Side chains at the interface of a minibinder and a Polynucleobacter cupin

The target is a cupin from Polynucleobacter: MNTTQFIELLQQEGYPDPVEVRQTPNGSLGEHTHPFTVKALVIDGSIDITIQGNRKTYSIGDVFQLEFEEPHSESYGATGVIYLASRNH

The starting design is a minibinder of 66 residues: NVTEDDVELAFKTAKELAEEMKSRGIKIRRIFIYVGREGDEIFIVLKLIYEEDGEIKIRVIEFVHV

A model of the two together, with the target as the first chain:
Amino acid sequence: MNTTQFIELLQQEGYPDPVEVRQTPNGSLGEHTHPFTVKALVIDGSIDITIQGNRKTYSIGDVFQLEFEEPHSESYGATGVIYLASRNH
Amino acid sequence: NVTEDDVELAFKTAKELAEEMKSRGIKIRRIFIYVGREGDEIFIVLKLIYEEDGEIKIRVIEFVHV
């Protein structure tokens, strides 16, 4: 999915316009939750998201979603990650 | 959950983007690096205000965990 398609998807689903987010090479954060849903498009590098022991890698053009208060952990690729994220409260 | 790595990445990103934008003839008006908040989470925000093709534009980058 490209950026234009992602923005159209967010608008159709009632999500706010996304924000560019960056994280460090090889960085990580242990399991946590947040009181909002997230939809995000990876535009550079990669991010691994682990939910209930199931680890999935998202790379350029991939979209990932986190549900309201969904426990997850994350780690970033060797070049870090850049993604466009929308938070829906 | 602001780390020293988040701060270092924010400053590095600001420098790289400023150099890249200047090389493309983009006039940077202001650069802000500050602490943002989303609910209970705190994070670093980089905000660039710039002029491109006679228009004022804003670019925001967050250094935050999902």
């Amino acid at each position: 999915m490209n950026t234009t398609q992602f923005i159209e998807l967010l608008q159709q689903e009632g999500y706010p316009d996304p924000v560019e987010v960056r994280q460090t090479p090889n960085g990580s954060l242990g399991e946590h939750t947040h009181p909002f849903t997230v939809k995000a498009l990876v535009i550079d590098g990669s991010i691994d998201i682990t939910i209930q022991g199931n680890r999935k890698t998202y790379s350029i053009g991939d979209v990932f979603q986190l549900e309201f208060e969904e426990p997850h952990s994350e780690s970033y690729g060797a070049t870090g990650v850049i993604y466009l994220a929308s938070r829906n409260h | 959950n602001v780390t020293e790595d988040d701060v270092e990445l924010a400053f590095k990103t600001a420098k790289e983007l400023a150099e890249e934008m200047k090389s493309r003839g983009i006039k940077i008006r202001r650069i802000f690096i500050y602490v943002g908040r989303e609910g209970d989470e705190i994070f670093i925000v980089l905000k660039l205000i710039y002029e491109e093709d006679g228009e004022i534009k804003i670019r925001v980058i967050e250094f935050v965990h999902v």

The site runs along the target strand from V19 to Q23, which pairs with the binder's third strand through backbone hydrogen bonds from binder E62 to target E20 and R22. Binder I61 and F63, with L9 and T13 from the helix, gather around target R22. The binder's tail, residues 64 to 66, continues toward target L29, V38, F64, L66, E74 and Y83.

All structures and effects described here come from computation, and none has been measured in an experiment. Each step makes one or more substitutions in the template, meaning the best binder design so far.

What does V60T do in the third strand? It is predicted to be strongly beneficial, and the variant becomes the template. Valine and threonine both only graze target V19 and E20, so the contacts do not explain the gain. Threonine keeps the branched shape that suits a strand, and its hydroxyl may be more comfortable near solvent.

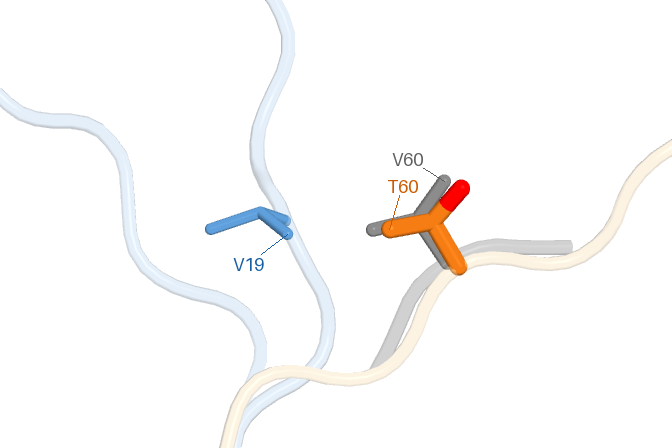
V60T is shown beside target V19, with the old side chain gray, the new one orange and target residues blue. Dashes in these pictures mark polar contacts in a single prediction; the discussion ignores those that don't recur across predictions.

How does V66H fare at the binder's C terminus? By the model, the variant is far less likely to bind, so valine stays. Binder V66 nestles among target V38, F64, L66, E74 and Y83, while its backbone hydrogen-bonds to target H32, H72 and E74. With histidine, the binder cannot be placed reliably. A larger, polar ring probably fits this mostly hydrophobic pocket poorly.

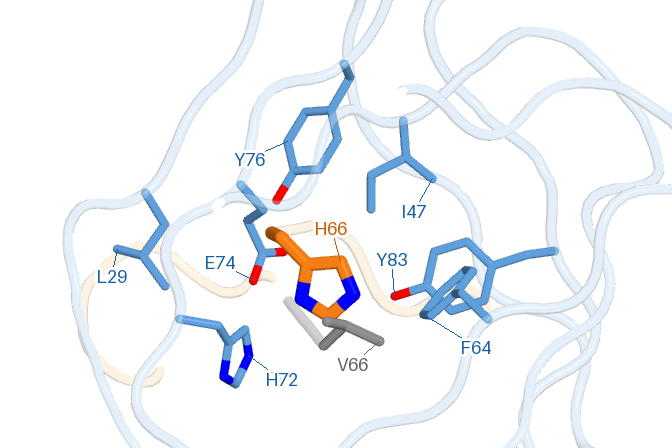
V66H is laid onto the template's pose among target residues including F64, H72, E74 and Y83.

What follows from E62D, which shortens an acidic side chain in the third strand? Binding is predicted to weaken greatly, and the template is unchanged. Aspartate preserves the backbone pairing but loses glutamate's packing against target V19 and its salt bridge to target R87. The reach of one extra methylene seems to matter, and new contacts from binder E38 and V64 do not compensate.

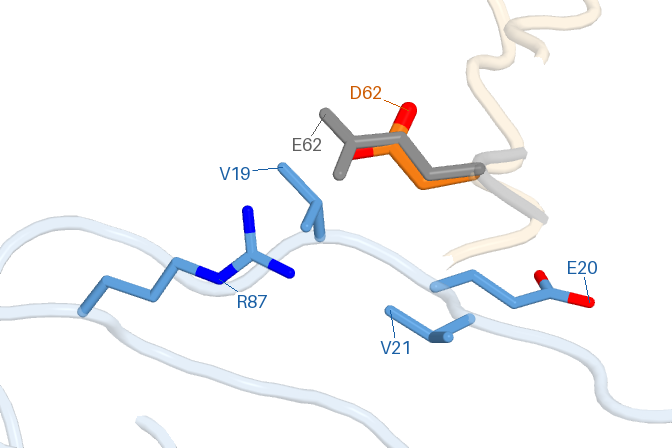
E62D is shown with target V19, E20, V21 and R87.

What happens with M21Y/V64R, in the helix and the tail? The pair is predicted to be beneficial and is carried forward. Binder position 21 has no lasting target contact before or after. At binder position 64, arginine keeps the backbone hydrogen bond to target Q23 and lies against target R87 instead of V21, despite the shared positive charge. Binder V66 also gains a backbone hydrogen bond to target Y83. Neither substitution can be credited alone.

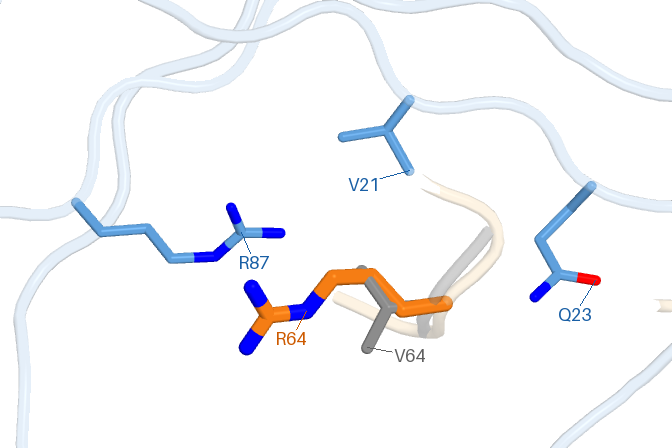
V64R is shown with target V21, Q23 and R87.

Does D6S/I42E change the picture? The prediction is roughly neutral, and the template stays. In the helix, binder D6 brushes target Q23 and T24, whereas serine brushes only T24. Binder position 42, in the second strand, makes no consistent target contact with either side chain. Both positions are peripheral to the interface, which fits the lack of effect.

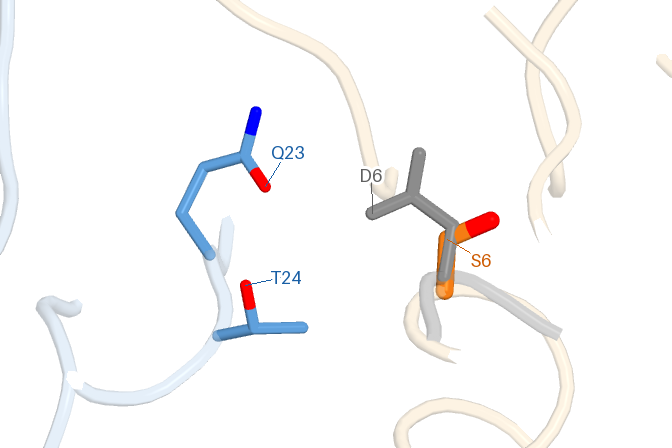
D6S is shown near target Q23 and T24.

What is the effect of L9Y/E62F/R64A? It is predicted to be strongly deleterious and is dropped. Tyrosine in the binder's helix gives up target R22 and touches target P25. Binder F62 retains the strand pairing and the contact with target V19 but cannot form a salt bridge, and binder A64 no longer reaches target R87. Binder E38 and E41 pair with that arginine instead, apparently without making up for the losses.

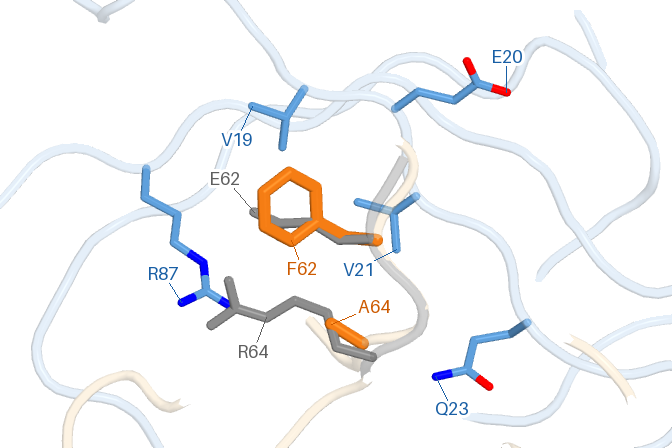
E62F and R64A are shown with target V19, E20, V21, Q23 and R87.

How does the design respond to E38V/I61L/R64K? It becomes far less likely to bind, by the model, and is set aside. In the template, E38 in the first strand hydrogen-bonds to target H89, I61 rests on target E20 and R22, and R64 meets target R87. The variant has no dependable docked arrangement. Two of its substitutions look conservative, but any of the three could be responsible.

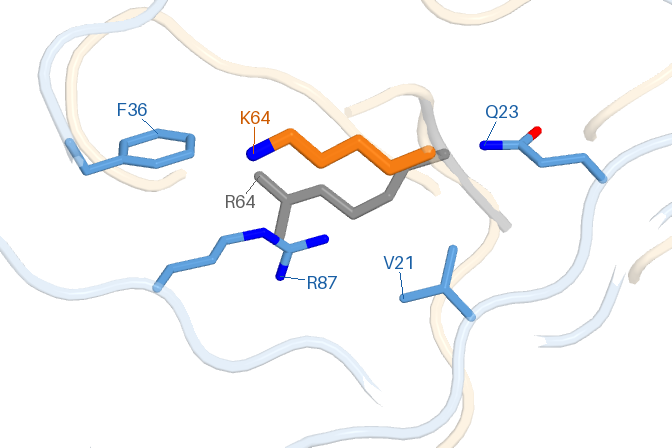
R64K is shown with target V21, Q23, F36 and R87.

What comes of D6S/G36A/I61V? Binding is predicted to strengthen, and all three substitutions enter the template. Binder V61 covers target E20 and R22 as isoleucine does, S6 only skims target T24, and A36 in the first strand has no persistent target contact. The contacts offer no clear cause. Alanine may stiffen the binder's sheet, or valine may fit more neatly, but neither is tested alone.

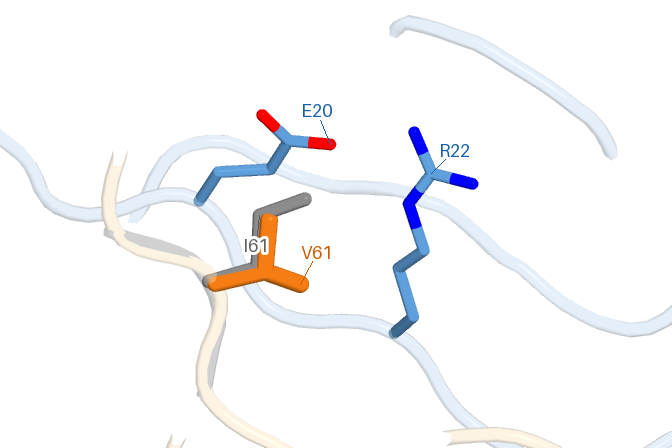
I61V is shown against target E20 and R22.

What does H65W/V66Q do to the tail? It is predicted to weaken binding sharply, so the template stands. Binder H65 lies against target L29 and makes a backbone hydrogen bond to target R87, whereas tryptophan hardly reaches L29. Glutamine loses the pocket contacts and backbone hydrogen bonds of binder V66, leaving a glancing touch on target H32. Binder D5 also leaves target T24. The bulkier tail seems unable to seat itself.

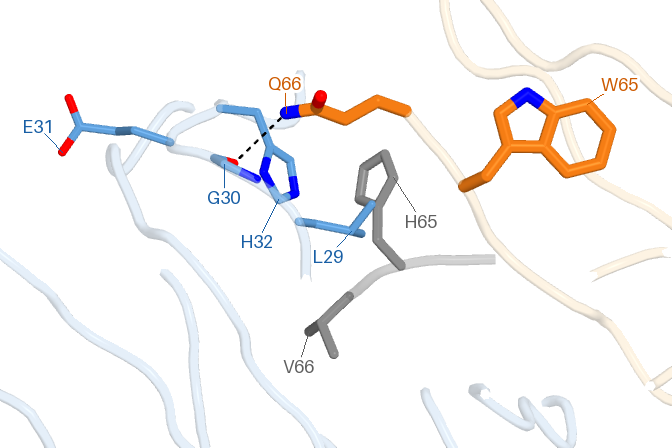
V66Q and H65W are shown near target L29, G30, E31 and H32, with the old binder laid onto the new pose.

How does E38L/E62D compare with the template? It is far less likely to bind, by the model, and is not kept. In the current template, binder E38 supplies the salt bridge to target R87, and leucine removes it. Binder D62 takes over that bridge but loses contact with target V19. Both variants containing E62D lose this packing, which suggests that a salt bridge alone cannot replace glutamate's reach.

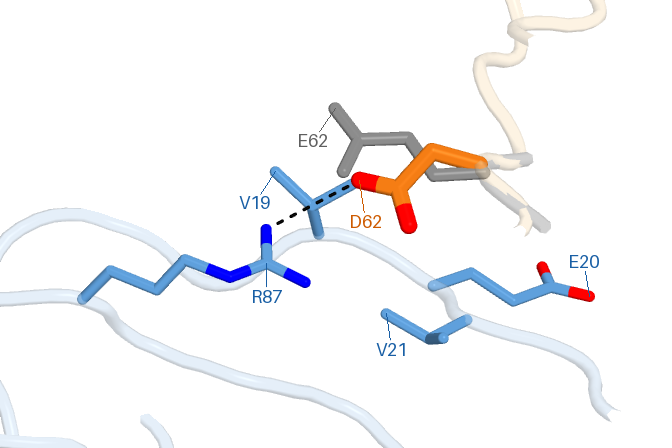
E62D is drawn beside target V19, E20, V21 and R87.

What about D5E/V61E/V66L? The combination is predicted to be strongly deleterious and is discarded. No trustworthy complex emerges, so only the old contacts can guide us. Binder D5 touches target T24, V61 lies on target E20 and R22, and V66 occupies the pocket. Glutamate at binder position 61 might be repelled by target E20, and leucine might overfill the pocket.

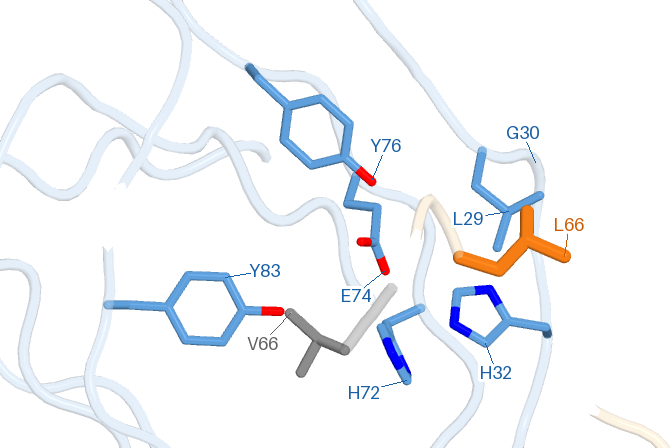
V66L is laid onto the template's pose among target residues including H32, H72, E74 and Y83.

What happens when R59N/R64W replaces two binder arginines? Predicted binding is much weaker, and both arginines stay. Asparagine in the third strand loses the salt bridge from binder R59 to target E20. Tryptophan keeps the backbone hydrogen bond to target Q23 and still leans on target R87. Removing the positive charges near target R22 and R87 brings no net benefit, perhaps because the lost salt bridge matters more.

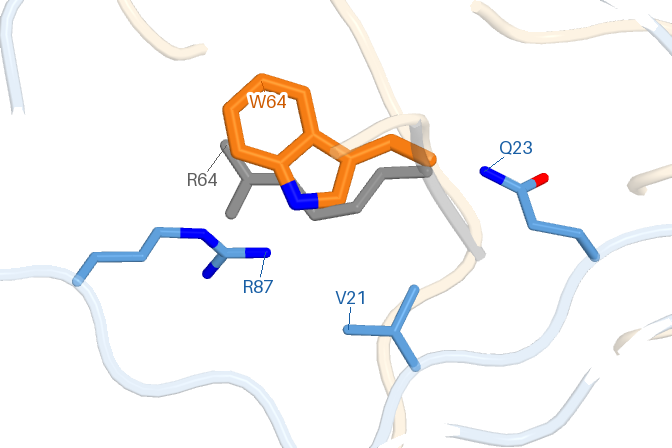
R64W is shown with target V21, Q23 and R87.

Where does Y21Q/R64F/H65P lead? It is predicted to be deleterious, and the template is retained. Binder position 21 remains outside the interface, and phenylalanine at binder position 64 keeps contact with target Q23 and R87 while adding a backbone hydrogen bond to target Y83. Proline still touches target L29, but the backbone hydrogen bond to target R87 disappears. Its ring may constrain the tail, though losing the arginine could also contribute.

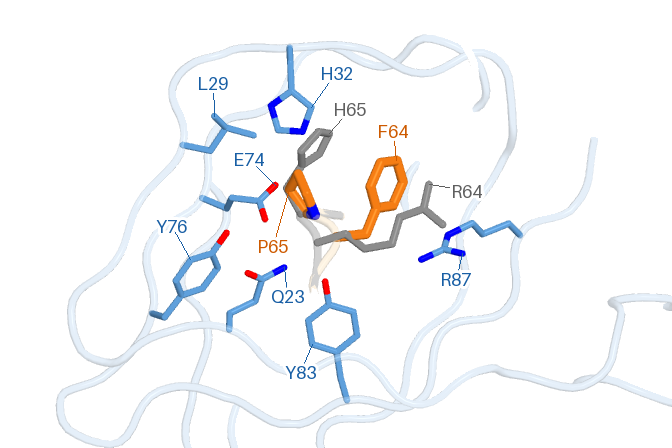
H65P and R64F are shown among target residues including Q23, L29, Y83 and R87.

How does D5Y/L17F/F63E turn out? The model finds it far less likely to bind, and it goes no further. In the template's helix, D5 rests on target T24 and L17 just reaches target R22, an arginine that binder F63 lies against. The variant's placement is uncertain. Plausible causes are the loss of the aromatic surface at binder position 63 and crowding from two larger helix residues.

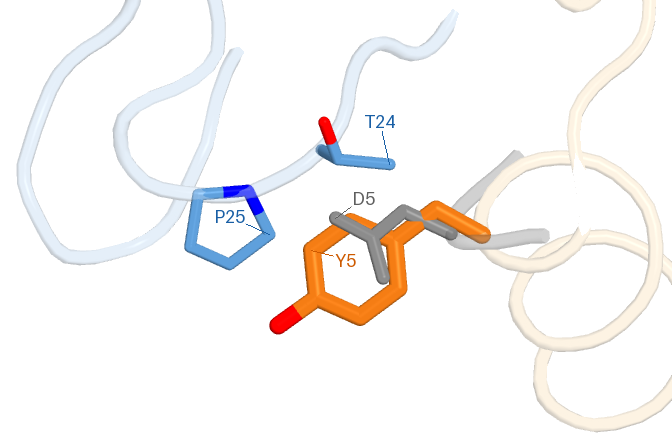
D5Y is shown beside target T24 and P25.

What does R64I do on its own? It is predicted to weaken binding, so arginine remains. Isoleucine keeps the backbone hydrogen bond to target Q23 but settles against target V21 instead of R87, much like the starting valine. This single substitution shows a modelled preference for arginine over isoleucine, possibly because a long, flexible side chain suits the tail better than a branched one.

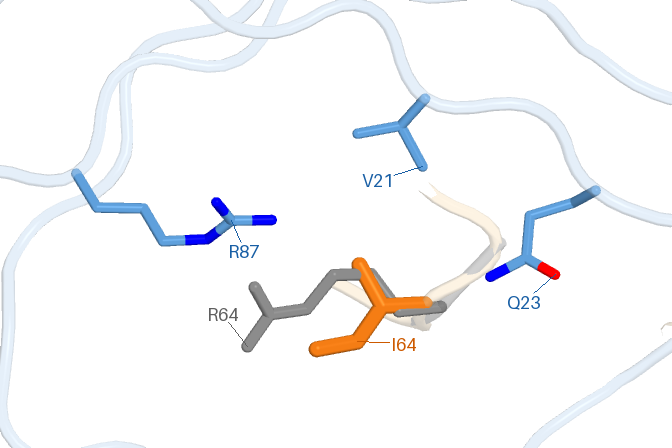
R64I is shown with target V21, Q23 and R87.

What results from R59H/V61R/R64W? The set is predicted to be strongly deleterious and is not adopted. The model cannot settle on a bound position. Histidine probably cannot maintain the salt bridge to target E20, and arginine at binder position 61 would put a long, positive side chain beside target R22. R64W appears only in combinations, so its share is unknown.

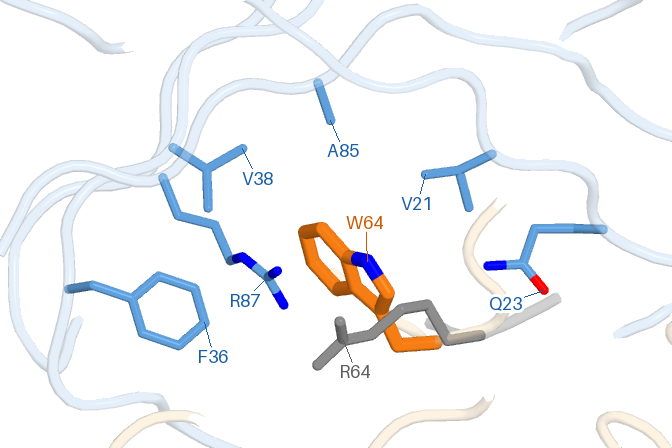
R64W is drawn with target V21, Q23, F36, V38, A85 and R87.

What do the aromatic substitutions R59Y/H65F bring? They are predicted to be about neutral, leaving the template as it is. Tyrosine exchanges the salt bridge to target E20 for a hydrogen bond and packing with the same residue. Phenylalanine loses the backbone hydrogen bond to target R87 but touches target E74 as well as L29. Binder T13 and E16 gain polar contacts with target R22. The gains and losses appear to balance.

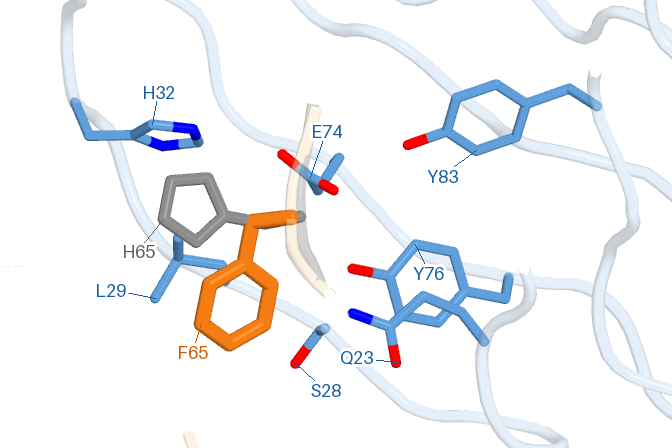
H65F is shown among target residues including L29, H32, E74 and Y76.

How does F63V/R64L/V66N affect the strand and tail? Binding is predicted to weaken greatly, and the variant is rejected. Binder V63 scarcely reaches target R22, and binder L64 makes only faint contacts, without the hydrogen bond to target Q23. Asparagine leaves the pocket for target L29 and H32, while binder D5 loses target T24. Several anchors loosen together, so the blame cannot be divided.

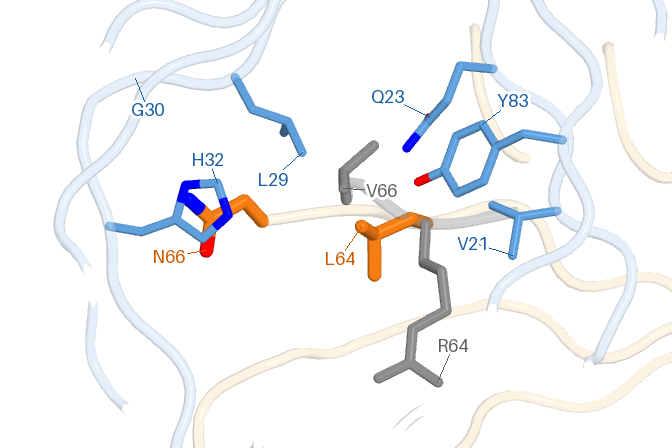
V66N and R64L are shown near target residues including Q23, L29, H32 and Y83, with the old binder laid onto the new pose.

The best design carries D6S/M21Y/G36A/V60T/I61V/V64R. By the model it is far more likely to bind than the starting design, and its interface is predicted with confidence.

Its sequence is: NVTEDSVELAFKTAKELAEEYKSRGIKIRRIFIYVAREGDEIFIVLKLIYEEDGEIKIRTVEFRHV

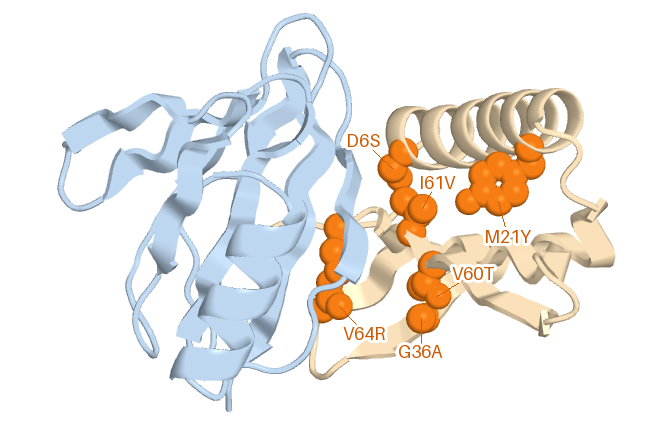
The whole final complex is shown with the target pale blue, the binder pale orange and the side chains that differ from the start as orange spheres.

The predictions favor a binder that pairs a strand with target E20 and R22 and seats its C terminus in the pocket lined by target F64, L66, E74 and Y83. Along the binder strand, they favor threonine over valine at 60, a compact branched hydrophobe at 61, and glutamate at 62, long enough to reach target V19. Binder F63, L9 and T13 surround target R22. Binder position 59 does best when it engages target E20, through arginine or, in combination with H65F, tyrosine. A binder glutamate at 38 or 62 partners target R87.

In the binder's tail, the predictions favor arginine at 64, histidine or possibly phenylalanine at 65 against target L29, and valine at 66. Every variant with a larger or more polar residue at 66 fares far worse, although only histidine is tested alone. The predictions also argue against aspartate at 62 and isoleucine at 64 and, on the weaker evidence of combined substitutions, against a charge at 61, loss of the ring at 63, and proline or tryptophan at 65.